# Designing a minibinder against a phage head-tail joining protein

A methionine, one of two side by side on a strand, offers a flexible, greasy side chain for a binder to pack against. It belongs to the target, a phage head-tail joining protein from Sphingomonadaceae.

Target sequence, possibly a single domain: MRIESGKLDRRVELLAPMMKQNDIGEVLEQWCAVANFWAQRLELRTVDVARTSGTDDVARGRYLIRYRDDLSTNLRVAIDGTLYAITGIDEPDRRTMMIISVEGL

Starting binder, a helical protein of 89 residues: SEFREFQREISRAADEAAERGESFEEFKERMLELFERWRRRLRRRRRRGGREVRRLLRWIEEQFRSGAIIAIIRAYFKDALERKRRRRQ

Predicted starting complex, target first:
Amino acid sequence: MRIESGKLDRRVELLAPMMKQNDIGEVLEQWCAVANFWAQRLELRTVDVARTSGTDDVARGRYLIRYRDDLSTNLRVAIDGTLYAITGIDEPDRRTMMIISVEGL
Amino acid sequence: SEFREFQREISRAADEAAERGESFEEFKERMLELFERWRRRLRRRRRRGGREVRRLLRWIEEQFRSGAIIAIIRAYFKDALERKRRRRQ
């Protein structure tokens, strides 16, 4: 499978949980931007879109990206101004592409 | 504090790598070693070092377990390269 560069049209900001000390000496976990990359939004699977009256209002997405070695489900992404947790990472082809699954926070 | 020393040591190492023109792979290897040294240091002090020592240790160990440590290392490298670029203006 091959990524077509013209289809990578969504800008993704990768966020990591960094421990930082503020000006008064308090140590806080802060979510800091650590990378940006392009992605293609994929169609959600039927199971991911199942929304019946009043059960689950969490935004979900699947995104195709080029391979990178710095992803984990402990990270977050910001896409179009919305924060998401990374809930899954798939690598359909060896070291070529990845699919990340996300859910709204 | 332990957090401030930790952060200063990482930033210094990143600036040195940028000045030397190290590749990311070289920097990553050095930084993983630095994180390992801090993990060992904090483990030795875990019982007597108070809440801050235990909190930093838990944070470091989570980044190794989750793999987020690679993203963090890349961010420090990127920041150092940008700092070097600005100094040449």

All structures and binding effects here are computed predictions, not experimental findings. Each trial mutates the binder and is compared with the current lead, initially the starting design.

## Trial 1

Q: What does Trp59→Leu do in helix 3?

A: The mutant is predicted to bind worse. Trp59 packs against target Met19, whereas the leucine version cannot be placed reliably. Leucine is also hydrophobic, so the broad indole ring probably matters.

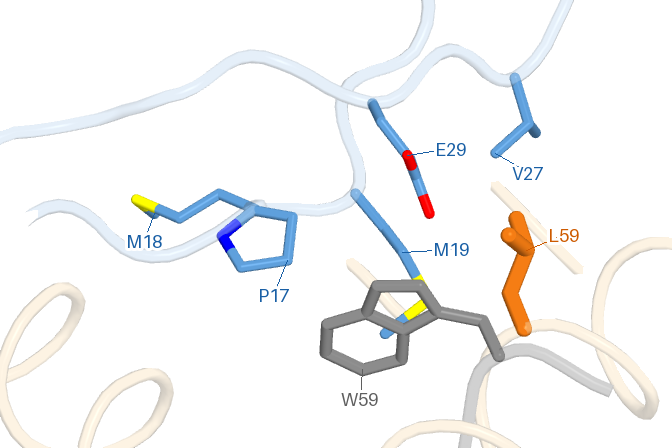
Trp59→Leu near target Pro17, Met18 and Met19, with the old side chain gray, the new one orange and target residues blue. Dashes in these pictures mark polar contacts in a single prediction; the text counts only contacts that most of the models share.

## Trial 2

Q: How does Ala68→Tyr/Ala71→Asn fare in helix 4?

A: The predicted effect is negative. Ala68 rests on target Leu75, and Ala71 grazes target Val34, Asp70 and Leu75. The mutant's binding mode is uncertain, and neither change can be blamed separately.

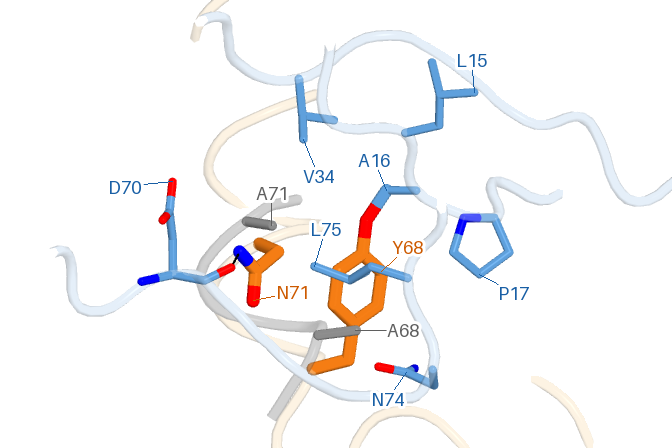
Ala68→Tyr/Ala71→Asn with target Val34, Asp70 and Leu75.

## Trial 3

Q: What follows from Ile72→Phe/Tyr76→Phe in helix 4?

A: This pair is predicted to bind worse. Ile72 brushes target Ala16 and Tyr76 lies against target Met18, but no dependable arrangement emerges for the mutant. Added bulk at 72 or the missing hydroxyl at 76 could be responsible.

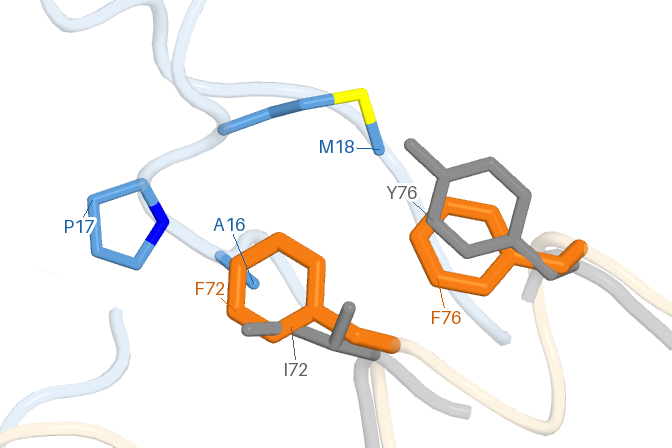
Ile72→Phe/Tyr76→Phe with target Ala16, Pro17 and Met18.

## Trial 4

Q: What happens with Glu62→Gln/Ser66→Asp in helix 3?

A: Predicted binding is about the same, so the pair is dropped. Gln62 turns a glancing contact with target Asn74 into a hydrogen bond. Asp66 keeps serine's packing on Asn74 and adds a backbone hydrogen bond to target Ser72. Binder Phe6 and Gln7 also settle onto target Met19 and Val27, yet these additions bring no net gain.

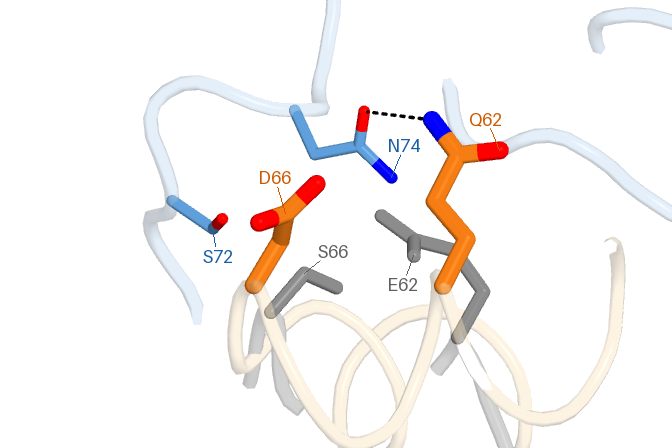
Glu62→Gln/Ser66→Asp with target Ser72 and Asn74.

## Trial 5

Q: What does Ala68→Phe do by itself?

A: Its predicted effect is negative. Alanine's methyl group fits against target Leu75, while the phenylalanine version finds no clear placement. The space probably suits a small side chain, which could also account for trial 2.

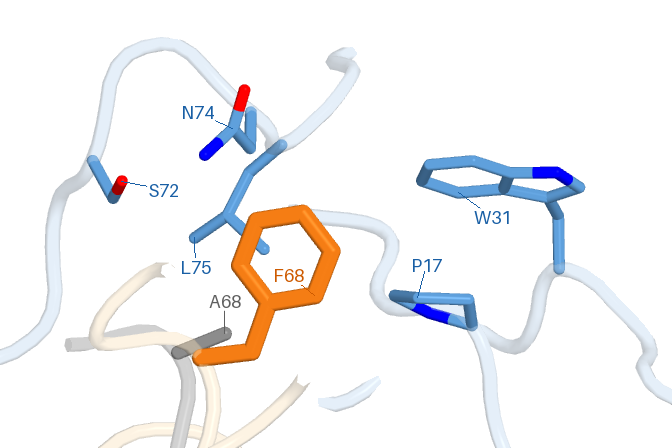
Ala68→Phe with target Pro17, Trp31 and Leu75.

## Trial 6

Q: How does Phe3→Tyr/Ala71→Gly compare?

A: It is predicted to bind worse. Phe3, in helix 1, covers target Met19 and Val27, but the mutant's position is unresolved. Tyrosine brings a hydroxyl to a greasy patch and glycine can loosen a helix; this trial cannot separate the two.

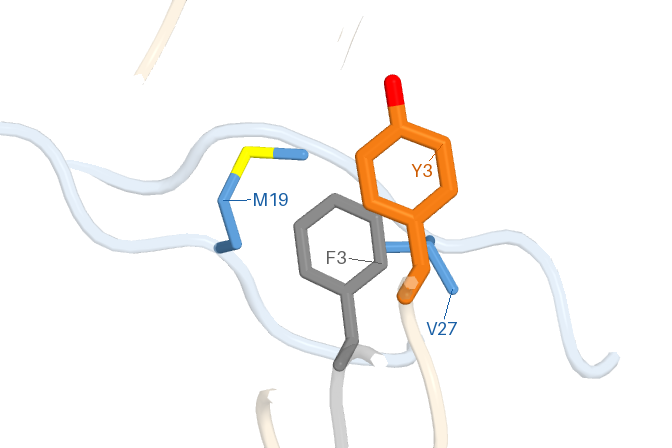
Phe3→Tyr with target Met19 and Val27.

## Trial 7

Q: What is the effect of Ala71→Lys?

A: The predicted effect is negative. Alanine's light contacts give way to a complex that cannot be modelled with confidence. Although target Asp70 is close, a charged side chain may sit poorly beside target Val34 and Leu75.

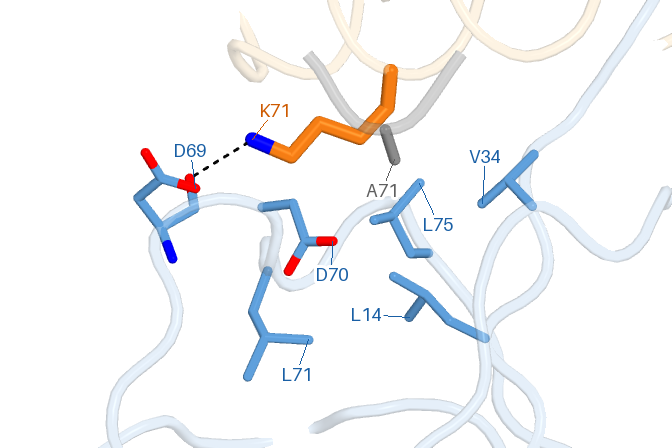
Ala71→Lys with target Val34, Asp70 and Leu75.

## Trial 8

Q: What comes of Arg4→Gly in helix 1?

A: Predicted binding hardly moves, and arginine stays. Arg4 only skims target Gln21 and glycine makes no lasting contact, so there seems little to lose here.

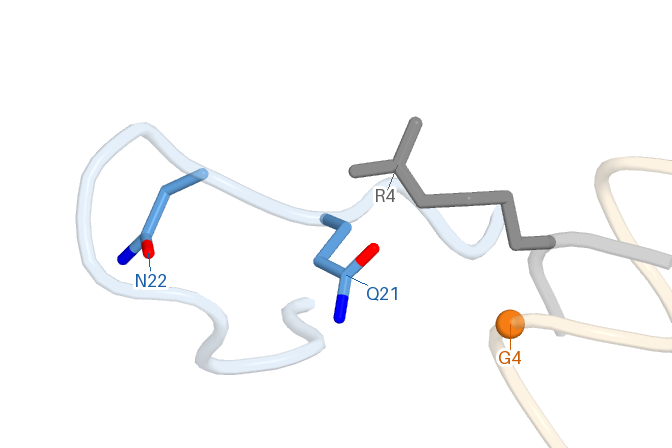
Arg4→Gly with target Gln21 and Asn22.

## Trial 9

Q: Where does Glu62→Asn/Ala71→Tyr leave the design?

A: The predicted effect is neutral, and the current lead stands. Asn62, like glutamate, just reaches target Asn74. Tyr71 goes well beyond alanine, packing against target Leu14, Val34, Ala35 and Asp70 and hydrogen bonding to target Arg68 and Asp70. Size alone therefore seems unlikely to explain the earlier losses involving position 71.

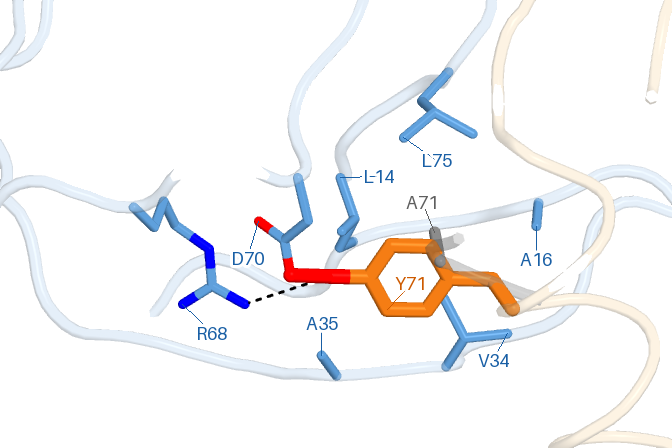
Ala71→Tyr with target Leu14, Val34, Ala35, Arg68 and Asp70.

## Trial 10

Q: What results from Gln63→Ser/Ile72→Trp?

A: The design is predicted to bind worse, and its placement becomes doubtful. Gln63, in helix 3, hydrogen bonds to target Asn74, which serine may be too short to reach. Tryptophan may also crowd the strand around target Ala16, where isoleucine makes only light contact.

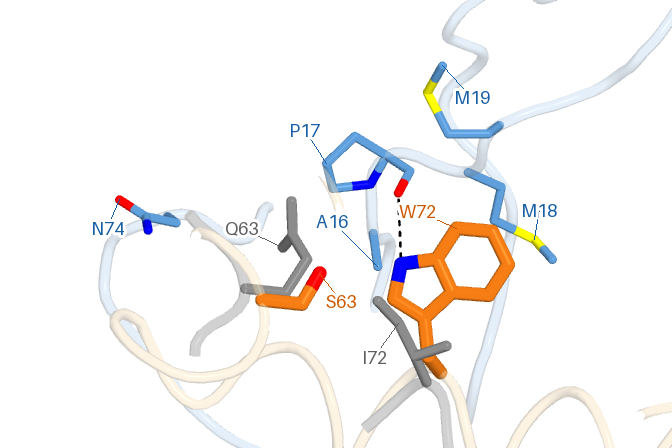
Gln63→Ser/Ile72→Trp with target Ala16, Pro17 and Asn74.

## Trial 11

Q: What does Glu62→Lys change?

A: This mutant is predicted to bind far better and becomes the current lead. Lysine, like glutamate, only grazes target Asn74. Binder Phe6 and Gln7 gain packing on target Met19 and Val27, but they did so in trial 4 without benefit, so contacts do not explain the jump. Positive charge may suit a site that includes target Glu29 and Asp70, which would fit the lack of gain in the pairs containing uncharged Gln62 or Asn62.

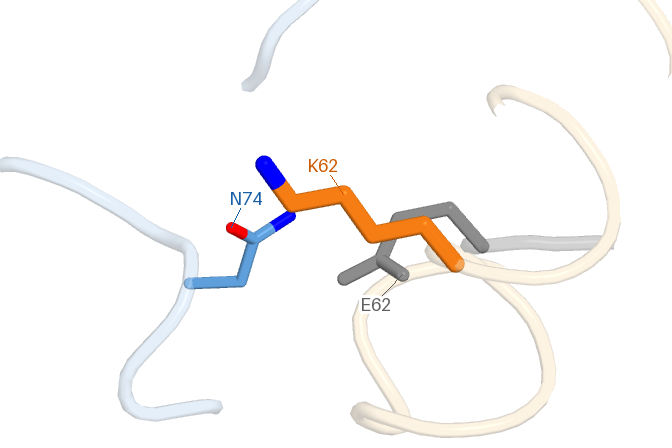
Glu62→Lys with target Asn74.

## Trial 12

Q: What about Ile72→Val/Arg88→Gln, both in helix 4?

A: The predicted effect is positive, and both mutations enter the current lead. Ile72 now packs against target Pro17, as does valine, while neither residue at 88 holds a contact. Binder Trp59 gains packing on Pro17 and Lys62 on target Asn74, although binder Arg74 loses its salt bridge to target Asp70. A smaller residue at 72 may allow closer seating, consistent with the losses involving aromatics there, but neither mutation is tested alone.

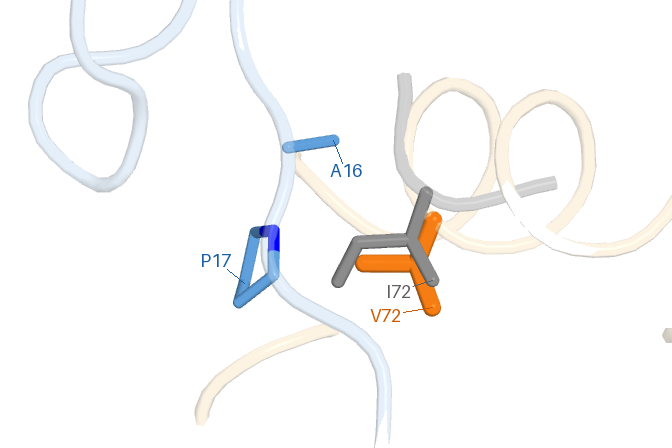
Ile72→Val with target Ala16 and Pro17.

## Trial 13

Q: How does the design respond to Ala68→Lys?

A: It is predicted to bind worse. Lysine extends alanine's contact with target Leu75 to target Pro17, Trp31 and Asn74, but binder Lys62, Gln63 and Ser66 all lose their hold on Asn74. The longer side chain appears to displace its neighbours, again suggesting limited room at 68.

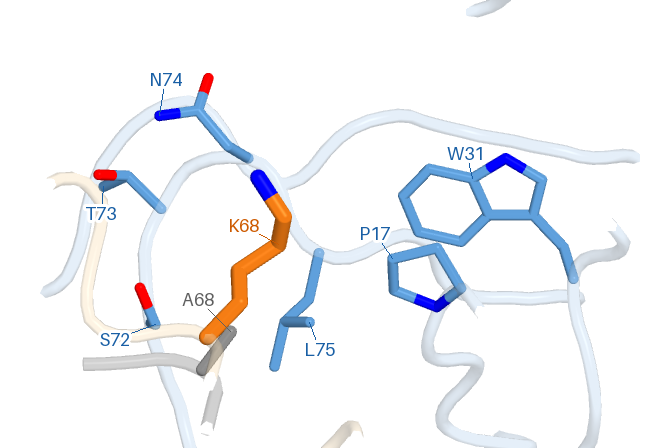
Ala68→Lys with target Pro17, Trp31, Asn74 and Leu75.

## Trial 14

Q: What does Arg55→Lys/Ile70→Val do across helices 3 and 4?

A: Predicted binding is essentially unchanged, and the pair is set aside. Lys55 hydrogen bonds to the backbone of target Val27, where arginine had no stable contact. Position 70 holds no steady contact before or after. An exposed hydrogen bond competes with water, which may limit its value.

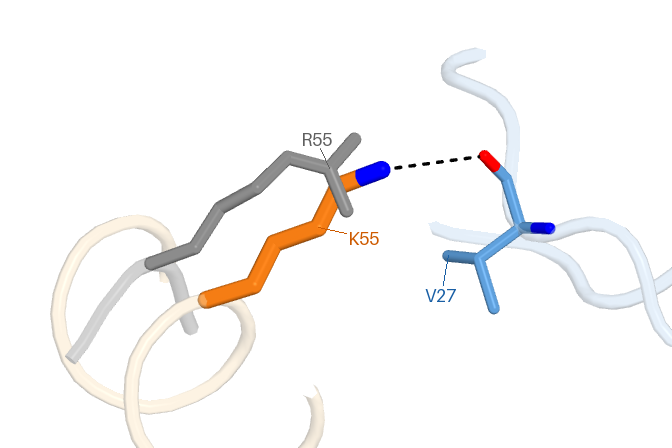
Arg55→Lys with target Val27.

## Trial 15

Q: How does Phe3→Tyr fare alone?

A: Its predicted effect is neutral, so phenylalanine remains. Both rings cover target Met19 and Val27, though binder Arg4 loses its packing on Val27. This points toward Ala71→Gly as the problem in trial 6, with the caution that the current lead has since changed.

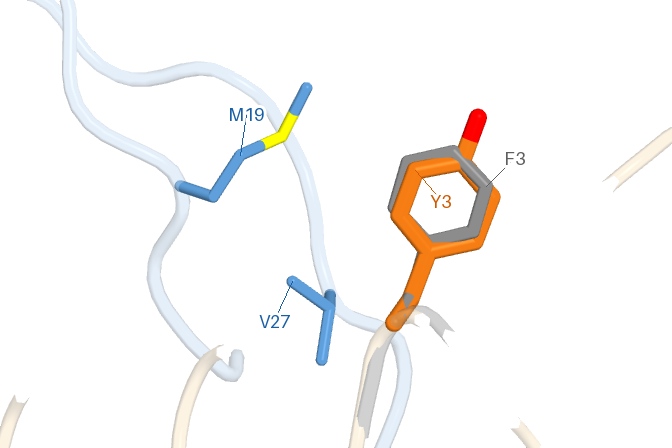
Phe3→Tyr with target Met19 and Val27.

## Trial 16

Q: What happens with Ser66→Thr/Ala75→Gly?

A: The pair is predicted to bind about as well and is not kept. Threonine preserves serine's backbone hydrogen bond to target Ser72 and packing on target Asn74. In helix 4, glycine reduces alanine's packing on target Met18 to a graze. Binder Lys28 gains a salt bridge to target Asp69 and Trp59 a hydrogen bond to the target Pro17 backbone. However, binder Glu25 nears the like-charged Asp69, and Arg4 and Phe6 lose contacts, so the changes may cancel.

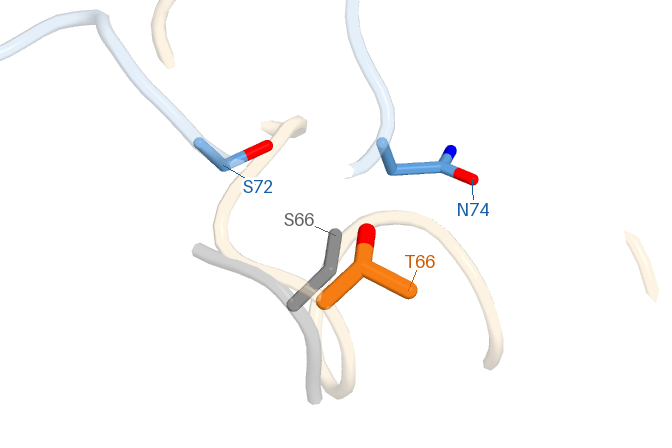
Ser66→Thr with target Ser72 and Asn74.

## Trial 17

Q: What is the outcome of Arg4→Gln/Lys78→Arg?

A: There is no clear predicted effect, and the current lead is retained. Gln4 reproduces arginine's hydrogen bond to the target Gly25 backbone and packing on target Val27. Arg78, in helix 4, keeps lysine's packing on target Val34 and adds hydrogen bonds to the backbone of target Ala33 and Val34. Both positions seem to tolerate similar long, polar side chains.

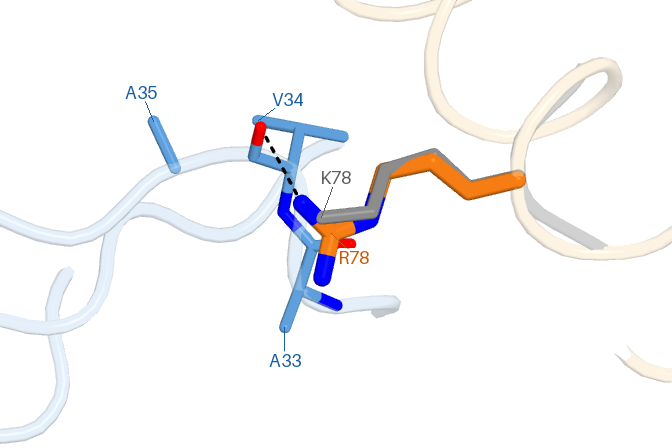
Lys78→Arg with target Ala33, Val34 and Ala35.

## What this target wants

The best design carries Glu62→Lys/Ile72→Val/Arg88→Gln. It is predicted to bind far better than the start, with a confidently modelled interface.

Final sequence: SEFREFQREISRAADEAAERGESFEEFKERMLELFERWRRRLRRRRRRGGREVRRLLRWIEKQFRSGAIIAVIRAYFKDALERKRRRQQ

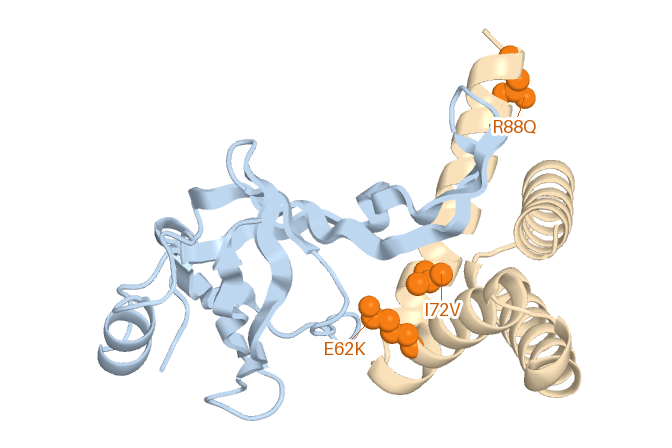
The final complex, with the target pale blue, the binder pale orange and side chains that differ from the start as orange spheres.

The predictions favor aromatic cover for the target strand bearing Pro17, Met18 and Met19. Binder Trp59 spans all three and hydrogen bonds to target Glu29. Phe3, or tyrosine in its place, and Phe6 cover Met19, while Ala75 and Tyr76 meet Met18. At the edge, binder Asp79 forms a salt bridge with target Lys20.

Around target Asn74, they favor polar binder residues: lysine at 62, a hydrogen-bonding glutamine at 63, and serine or a similar residue at 66. Between these regions, compact side chains do well, with Ala68 and Ala71 against target Leu75 and Val72 against target Pro17.

The predictions argue against shrinking Trp59, enlarging Ala68, and placing glutamate at 62 or lysine at 71. Aromatics at 72 and glycine or asparagine at 71 are also suspect, though seen only alongside other mutations. Extra peripheral hydrogen bonds repeatedly bring no predicted gain, so preserving the central fit appears to matter more than adding contacts.